Engineer: The target is a DM2 domain-containing protein from Magnetovibrio sp., or possibly one domain of it: MTSEMEPVGDFTLQFEGLINSLNNIKSQITVLQQQIKNMERNAKKEYKTLKKEVDKNKNKGNKNPSGFAKPTKVTDDLCKFMNREEGSEIARTDVTKALIHYIESNNLQNSENKKIIMPDEKLKTLLGLDEKKEVTLTYFNLQKYMNKHFFTNKKPLETVVIE

The binder is a nanobody that starts as: QLQLQESGPGLVKPSETLSLTCTVSGGSIGADFTAWGWIRQPPGKGLEWIGDILSDGGTDYNPSLENRVTISVDTSKNQFSLKLSSVTAADTAVYYCARLDLASAGGGGSDVRGQGTLVTVSS

Here is the predicted structure of the unmutated complex.
């Protein structure tokens, strides 16, 4: 069966090829747009957190003193988790905020009960969770497993600064 | 609306134990991301942090007081308490209980405290 292809037929196939290429680029653009939206959402969360930290430091002298809000020496493992240099001093309140962000960003909450945390391997290692012990990790008991990372007696306490 | 109320004896004899209770109303002592603390203000001096407790019982004490201080929590009564042993006249102060939101951004201290109760150490 022999069919004569007119020059218009070849020309049509070239246009179809270009249209297919454009559709592929549109699909790739859609994926990138979703990635940008996710990045924007995460950046807004981090900005809000940093702005709160700046505002709190600006008003530091107006607060009642608390040991958990003062920076203290922490373990090197915690420094690495927080992307801080070894020997850094970090307040328990700052660590708590970072843990909440990590849990939310990595979708580590139980889908049926958001108060229950389903730790990944990195978080299990940080908290020292033994797979042989049955532990239901929650935001309620999370602080207990973090206690080992804080050296509360490593520095003298300072007097309250009044602004 | 969260409220903290200190209660306990206003007069304590030297060498005895100072004992105070903070009753929490308008909120739960077992709330996520919450620590509870005691602070004091001796006459004519600034605020001094005594210690904090997590709702699960984890504590952090001022090193200058840690050998004399016990803080405990009773979630069933929505209360937490302070015991300070072997008191002297230097322990005379207005004692406040306080709440710390561990999830709050920035450094500083607690943002809610009770009205305070004067405890005098005297014979």
């Amino acid at each position: 069966m022999t069919s004569e292809m007119e020059p218009v037929g070849d020309f049509t196939l070239q246009f179809e090829g270009l249209i297919n290429s454009l559709n592929n680029i549109k699909s790739q653009i859609t994926v990138l747009q979703q990635q940008i939206k996710n990045m924007e959402r995460n950046a807004k969360k981090e900005y809000k957190t940093l702005k709160k930290e700046v505002d709190k430091n600006k008003n530091k002298g107006n607060k009642n003193p608390s040991g958990f809000a003062k920076p203290t020496k922490v373990t090197d493992d915690l420094c690495k988790f927080m992307n801080r240099e070894e020997g850094s001093e970090i307040a328990r309140t700052d660590v708590t905020k970072a843990l909440i962000h990590y849990i939310e960003s990595n979708n580590l909450q139980n889908s049926e009960n958001k108060k229950i945390i389903m730790p990944d391997e990195k978080l299990k290692t940080l908290l020292g969770l033994d797979e042989k012990k049955e532990v239901t990790l929650t935001y309620f008991n999370l602080q207990k497993y973090m206690n080992k990372h804080f050296f509360t007696n490593k520095k003298p306490l300072e007097t309250v600064v009044i602004e | 609306q969260l409220q903290l109320q200190e209660s306990g004896p206003g007069l304590v004899k030297p060498s005895e134990t100072l004992s105070l209770t903070c009753t929490v109303s308008g909120g739960s002592i077992g709330a996520d991301f919450t620590a509870w603390g005691w602070i004091r203000q001796p006459p004519g001096k600034g605020l001094e942090w005594i210690g904090d407790i997590l709702s699960d019982g984890g504590t952090d004490y001022n090193p200058s007081l840690e050998n004399r201080v016990t803080i405990s929590v009773d979630t069933s009564k929505n209360q937490f308490s302070l015991k300070l042993s072997s008191v002297t006249a230097a322990d005379t102060a207005v004692y406040y209980c306080a709440r710390l939101d561990l999830a709050s951004a920035g450094g500083g201290g607690s943002d809610v405290r009770g009205q305070g109760t004067l405890v005098t150490v005297s014979s």

Where is the site?

Analyst: It takes in the target's stretch from Asn59 to Lys70, a helical face from Arg92 to Ile100, Lys115 in a loop, and helix and loop residues between Tyr139 and Pro156. Numbering runs sequentially along each chain, without an antibody scheme. All structures and binding outcomes here are computed predictions, not measurements. Each variant is built on the best design so far, the incumbent, and compared with it.

Engineer: What does Phe33Leu do in the binder's CDR1?

Analyst: The modelled interaction gets stronger, and this variant becomes the incumbent. The starting design has no reliable placement on the target, whereas Leu33 now rests against the target's Ile100 and Tyr139. A smaller, branched hydrophobic side chain probably fits this patch more easily than a rigid ring.

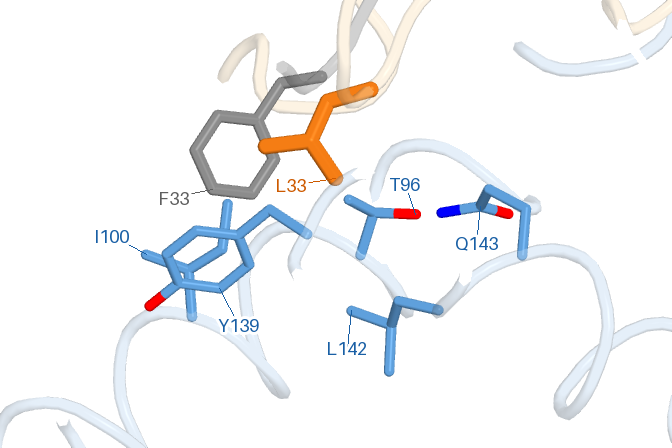
Phe33Leu near the target's Ile100 and Tyr139, with the old side chain gray, the new one orange and target residues blue. Dashes in these pictures mark polar contacts in a single prediction; the text follows the consensus of the predictions, so the two can differ.

Engineer: And Leu54Lys/Leu100Trp/Ser104Gly, across CDR2 and CDR3?

Analyst: It is predicted to destabilize the complex greatly and is dropped. In the incumbent, both leucines contact the target's Phe68, Leu100 also meets its Ser66 and Thr93, and Ser104 grazes its Thr93 and Lys97. The variant cannot be placed reliably. A charge beside the aromatic ring or crowding by tryptophan could be responsible, but neither is tested alone.

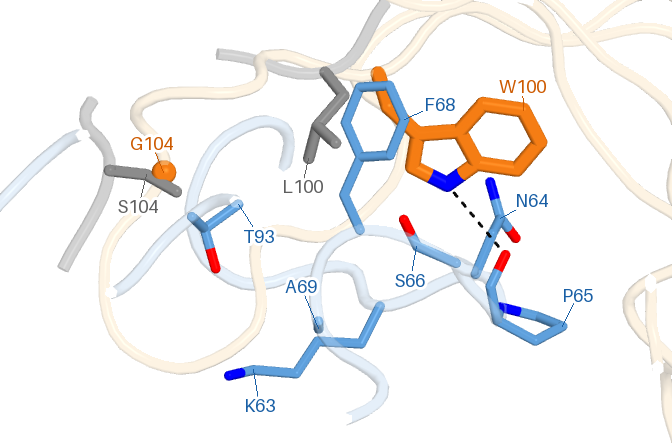
Leu100Trp/Ser104Gly with the target's Ser66, Phe68 and Thr93.

Engineer: How does Gly58Val in CDR2 fare?

Analyst: This replacement is predicted to stabilize the complex and is kept. Gly58 only brushes the target's Phe68, while Val58 lies against its Asn147, Asn153 and Lys155. The gain likely comes from adding a compact side chain that reaches surface glycine cannot.

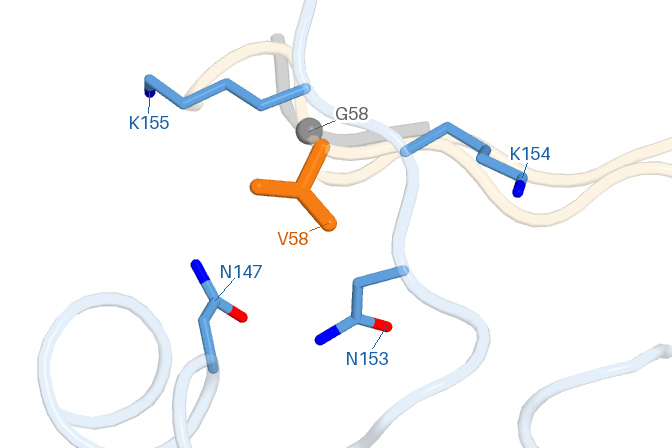
Gly58Val with the target's Asn147, Asn153 and Lys155.

Engineer: What about Leu54Met/Leu100Phe/Leu102His?

Analyst: The modelled interaction gets much weaker, so all three leucines stay. They converge from CDR2 and CDR3 on the target's Phe68, with Leu102 also touching its Thr96 and Gln143. The variant has no dependable binding geometry. Methionine and phenylalanine are still hydrophobic, so shape may matter here, although the more polar histidine could also account for the loss.

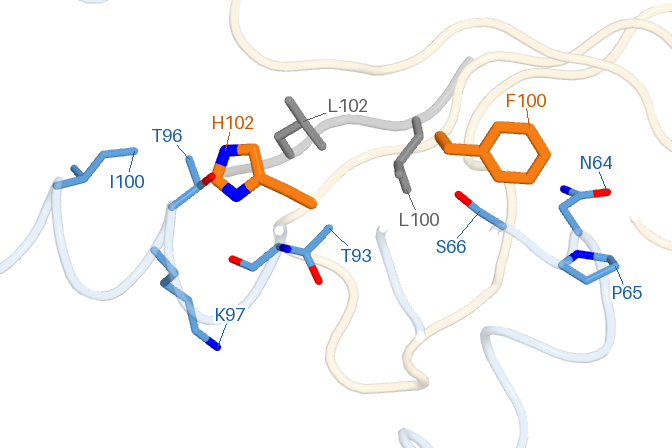
Leu100Phe/Leu102His overlaid on the incumbent's pose, near the target's Ser66, Thr93 and Thr96.

Engineer: What happens with Ser110Tyr in CDR3?

Analyst: The modelled interaction is essentially unchanged, and the incumbent stands. Both residues hydrogen-bond through their backbone to the target's Asn64. Tyrosine adds a bond between the two backbones and packing against the target's Asn64, Pro65 and Ser66. However, the binder's Ile39 and Asp52 lose their packing on that same stretch, so gains and losses may cancel.

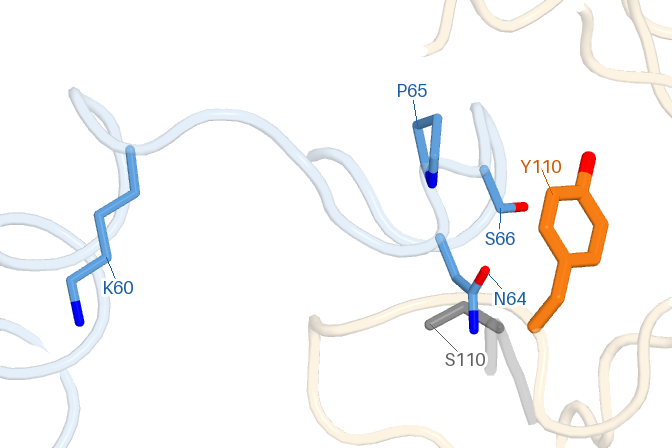
Ser110Tyr with the target's Asn64, Pro65 and Ser66.

Engineer: And Asp52Glu/Thr59Tyr/Ser110Val?

Analyst: That set is predicted to destabilize the complex severely and is discarded. In CDR2, Asp52 hydrogen-bonds to the target's Ser66 and the backbone of its Gly67 and Phe68, while Thr59 bonds to the backbone of its Lys154. Ser110 supplies the bond to the target's Asn64. No credible pose remains. Hydrogen bonds need precise distances, so the longer glutamate or bulky tyrosine may spoil the fit.

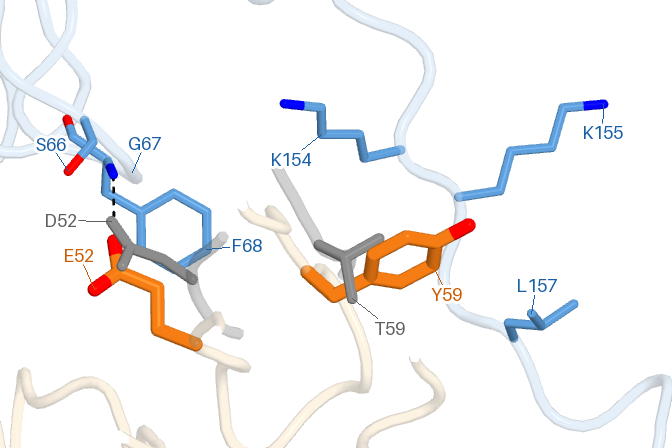
Asp52Glu/Thr59Tyr with the target's Ser66, Gly67, Phe68 and Lys154.

Engineer: What comes of Asp56Tyr/Asp60Asn/Gly106Arg?

Analyst: A far weaker modelled interaction, which leaves the incumbent in place. Its CDR2 uses Asp56 to hydrogen-bond with the target's Asn147 and Asp60 to contact the target's Phe68, while Gly106 in CDR3 has no consistent partner. The variant finds no convincing placement. Removing two acids and adding arginine may suit this lysine-rich site poorly, as may a large ring at position 56.

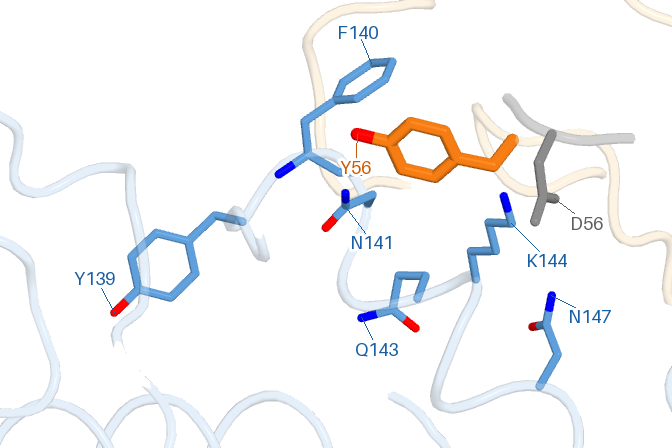
Asp56Tyr overlaid on the incumbent's pose, near the target's Gln143, Lys144 and Asn147.

Engineer: What comes of Asp60Val/Ala105Ser/Gly107Asn?

Analyst: The modelled interaction gets stronger, and all three replacements carry forward. Val60 keeps the contact with the target's Phe68 and adds its Gly67. In CDR3, Ser105 loses alanine's faint touch on the target's Lys97, and Asn107 begins to skim its Lys60, Gly61 and Lys63. A nonpolar neighbor for the target's ring is a plausible benefit, but the credit belongs to the set.

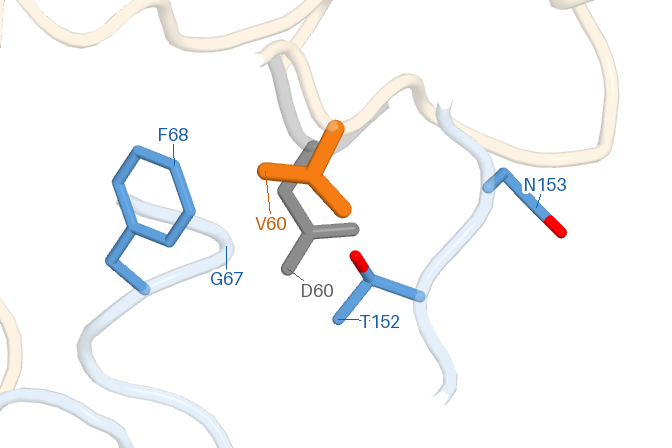
Asp60Val with the target's Gly67 and Phe68.

Engineer: How about Asp56Pro/Asn107Asp/Asp111Ser?

Analyst: It is predicted to destabilize the complex greatly, so none is kept. Pro56 loses the hydrogen bond to the target's Asn147. In CDR3, Asp107 has no lasting contact, and Ser111 gains only a light touch on the target's Asn64. The binder shifts, picking up packing elsewhere, but its Asp32 loses a salt bridge to the target's Lys115 and contacts with the target's Tyr139 and Phe140. Proline may distort CDR2, though its effect is not isolated.

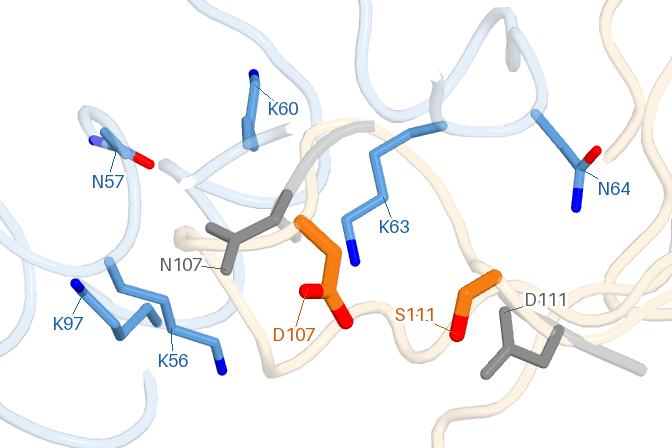
Asn107Asp/Asp111Ser with the target's Lys60, Lys63 and Asn64.

Engineer: What does Asp32Gly/Gly106Glu/Gly109Glu do?

Analyst: The predicted stability stays about level, and the incumbent remains. In CDR1, Gly32 gives up the salt bridge to the target's Lys115, the backbone bond to its Phe140 and close packing on its Tyr139 and Phe140. Neither CDR3 glutamate holds a contact, where the glycines make only glancing ones. The binder's Leu33 gains the target's Thr96, Leu142 and Gln143, while some packing on the target's Pro65 and Ser66 disappears.

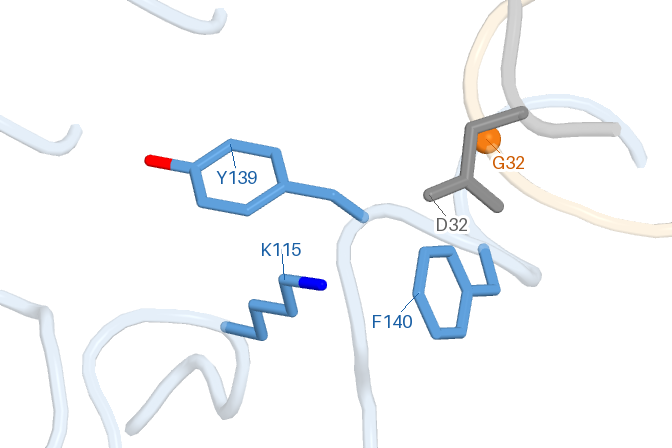
Asp32Gly with the target's Lys115, Tyr139 and Phe140.

Engineer: And Asp32Gly by itself?

Analyst: The modelled interaction gets weaker, so glycine is not adopted. The same salt bridge, hydrogen bond and packing go, and the binder's Val58 also loses the target's Asn147. A side chain at position 32 therefore seems useful. The comparison suggests that the two glutamates together offset its removal, perhaps through longer-range attraction to the target's lysines.

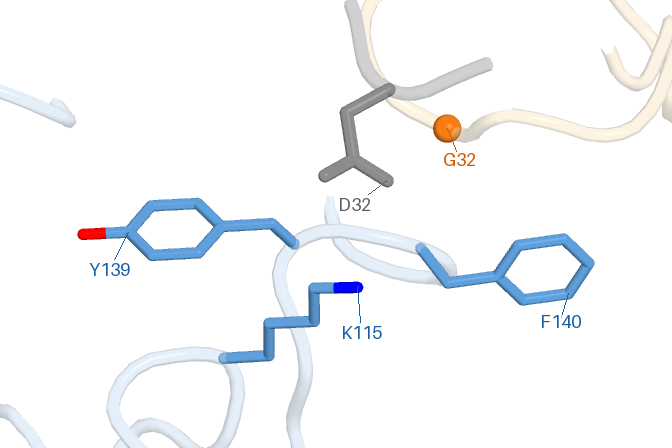
Asp32Gly beside the target's Lys115, Tyr139 and Phe140.

Engineer: What about Asp52Ser in CDR2?

Analyst: This single replacement is predicted to destabilize the complex severely, and Asp52 stays. With serine, the binder has no trustworthy pose. Aspartate's carboxylate can accept several hydrogen bonds at once, suiting the target's Ser66 and the backbone of its Gly67 and Phe68. Serine is probably too short to do the same. The earlier glutamate variant also fits a need for exact reach, though it carries other replacements.

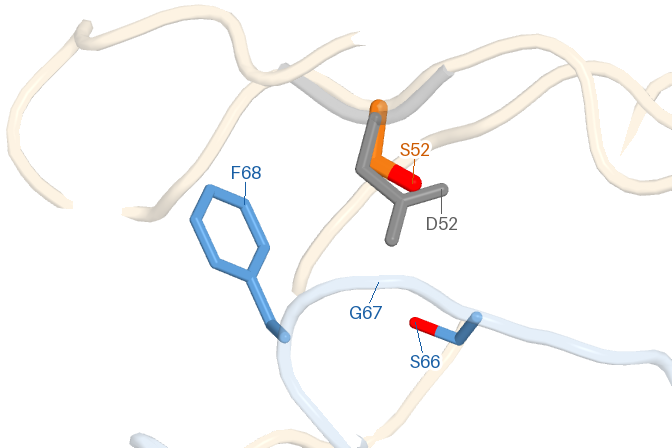
Asp52Ser overlaid on the incumbent's pose, near the target's Ser66, Gly67 and Phe68.

Engineer: How does Asp32Met/Gly106Glu/Ser110Tyr fare?

Analyst: It is predicted to stabilize the complex and becomes the incumbent. Met32 gives up aspartate's polar bonds but lies against the target's Lys115, Tyr139 and Phe140, a reasonable setting for a flexible nonpolar chain. Tyr110 keeps a backbone bond to the target's Asn64 and packs against that residue and Ser66. Glu106 has no steady partner. The binder's Ile39 and Leu47 lose the target's Pro65, and Leu102 loses the target's Thr96. Ser110Tyr alone is neutral in an earlier incumbent, but no single replacement can be credited here.

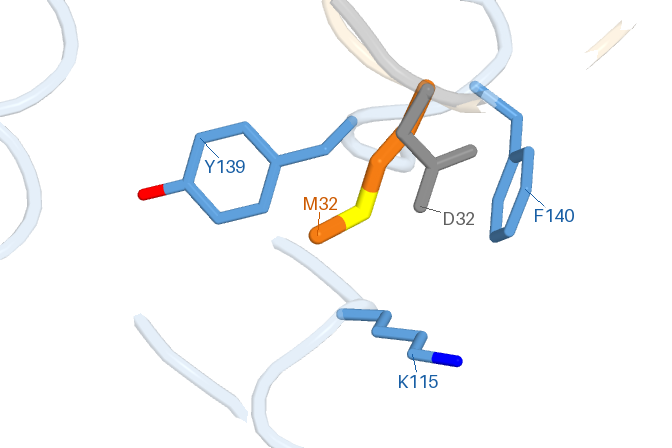
Asp32Met with the target's Lys115, Tyr139 and Phe140.

Engineer: And Met32Asp/Ser105Ala/Asn107Asp?

Analyst: The modelled interaction weakens, and the variant is set aside. Asp32 recovers its salt bridge to the target's Lys115. Ser105, which in this incumbent hydrogen-bonds to the target's Lys97, gives way to an alanine that bonds through its backbone. Asp107 loses asparagine's light contacts, and the binder's Val60 loses the target's Gly67, although Leu102 regains the target's Thr96. Restoring a salt bridge apparently does not outweigh the accompanying changes.

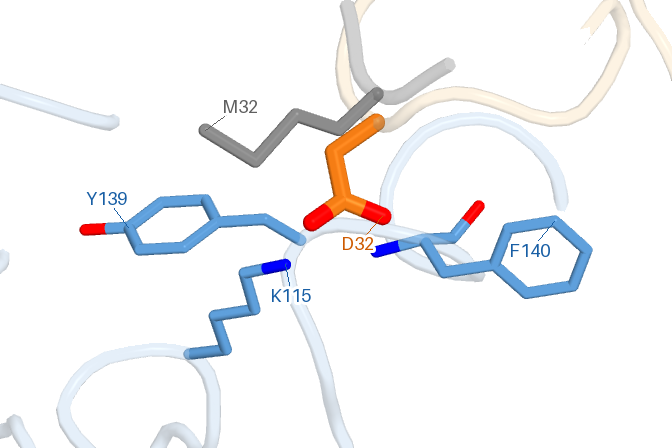
Met32Asp with the target's Lys115, Tyr139 and Phe140.

Engineer: What happens with Ala31Leu/Thr59Ile/Leu102Asp, one in each CDR?

Analyst: The modelled interaction becomes much weaker, and the incumbent holds. Ala31 only grazes the target's Phe140, but Thr59 bonds to its Lys154 backbone and Leu102 contacts its Phe68 and Gln143. The variant cannot be positioned with confidence. Isoleucine lacks threonine's hydroxyl, and aspartate puts a charge in the leucine cluster, so either could be costly.

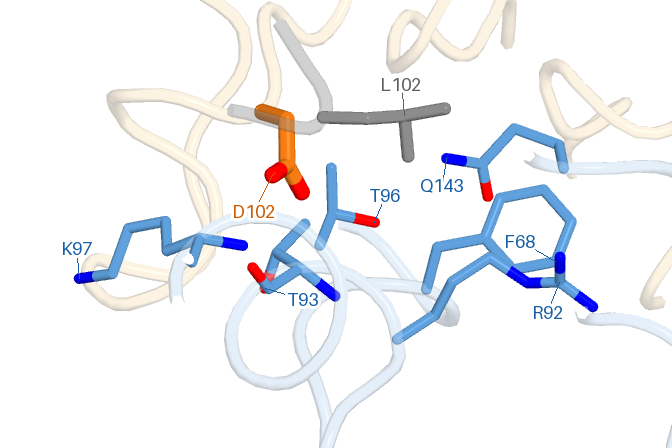
Leu102Asp overlaid on the incumbent's pose, near the target's Phe68, Thr96 and Gln143.

Engineer: How about Gly57Leu/Val60Ile/Asn107Arg?

Analyst: These are predicted to destabilize the complex greatly and are not kept. Ile60 contacts the target's Gly67 and Phe68 just as valine does. Leu57 loses glycine's slight contact with the target's Lys154 and Pro156, and Arg107 skims its Lys97 instead of its Asn59, Lys60 and Lys63. The binder moves, and despite some new packing, CDR2 loses hydrogen bonds to the target's Asn147 and Lys154 and packing on its Asn153. Added bulk may push that loop out of alignment.

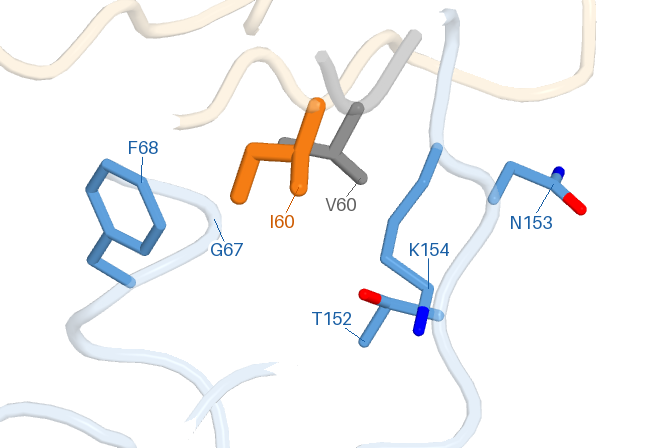
Val60Ile with the target's Gly67, Phe68 and Asn153.

Engineer: What does Leu102Tyr do in CDR3?

Analyst: The modelled interaction gets far weaker, so leucine stays. Tyrosine keeps the target's Gln143 and reaches its Arg92, Thr93 and Thr96, but leaves its Phe68. The binder's Leu100 also loses that ring, Leu33 loses the target's Tyr139, and Ser105 now bonds to the target's Lys97 through its backbone instead. The larger side chain seems to gain neighbors at the expense of more valuable central packing.

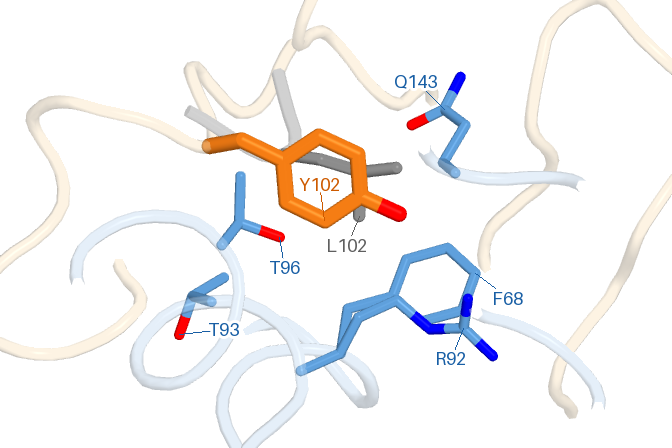
Leu102Tyr with the target's Phe68, Arg92, Thr93, Thr96 and Gln143.

Engineer: Which design is best overall?

Analyst: The incumbent carrying Asp32Met/Phe33Leu/Gly58Val/Asp60Val/Ala105Ser/Gly106Glu/Gly107Asn/Ser110Tyr. Its modelled interaction is far stronger than the starting design's, and its interface is predicted with confidence. Its sequence is: QLQLQESGPGLVKPSETLSLTCTVSGGSIGAMLTAWGWIRQPPGKGLEWIGDILSDGVTVYNPSLENRVTISVDTSKNQFSLKLSSVTAADTAVYYCARLDLASSENGGYDVRGQGTLVTVSS

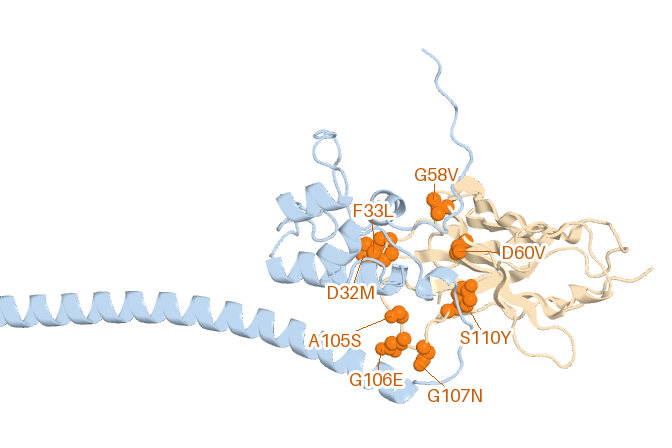
The whole final complex, with the target pale blue, the binder pale orange and side chains that differ from the start as orange spheres.

Engineer: What does this target want from a binder?

Analyst: The predictions favor a close aliphatic fit around the target's Phe68, supplied by the binder's Ala35, Leu54, Val60, Leu100 and Leu102. Beside that cluster, they favor Asp52 for hydrogen bonds to the target's Ser66 and adjacent backbone. CDR2 extends the interface with compact Val58 and with short polar Asp56 and Thr59, which bond to the target's Asn147 and Lys154.

In CDR1, they favor leucine over phenylalanine at position 33, and a side chain at 32 that covers the target's Tyr139 and Phe140. Methionine serves there, though its support, like that for the binder's Val60, Ser105 and Tyr110, comes only from combined replacements.

The clearest things to avoid in the binder are serine at 52, tyrosine at 102 and, less severely, glycine at 32. The combined variants also suggest caution with charges or rings in the leucine cluster, extra bulk at CDR2's hydrogen-bonding positions, and added arginine in CDR3 near the target's lysines.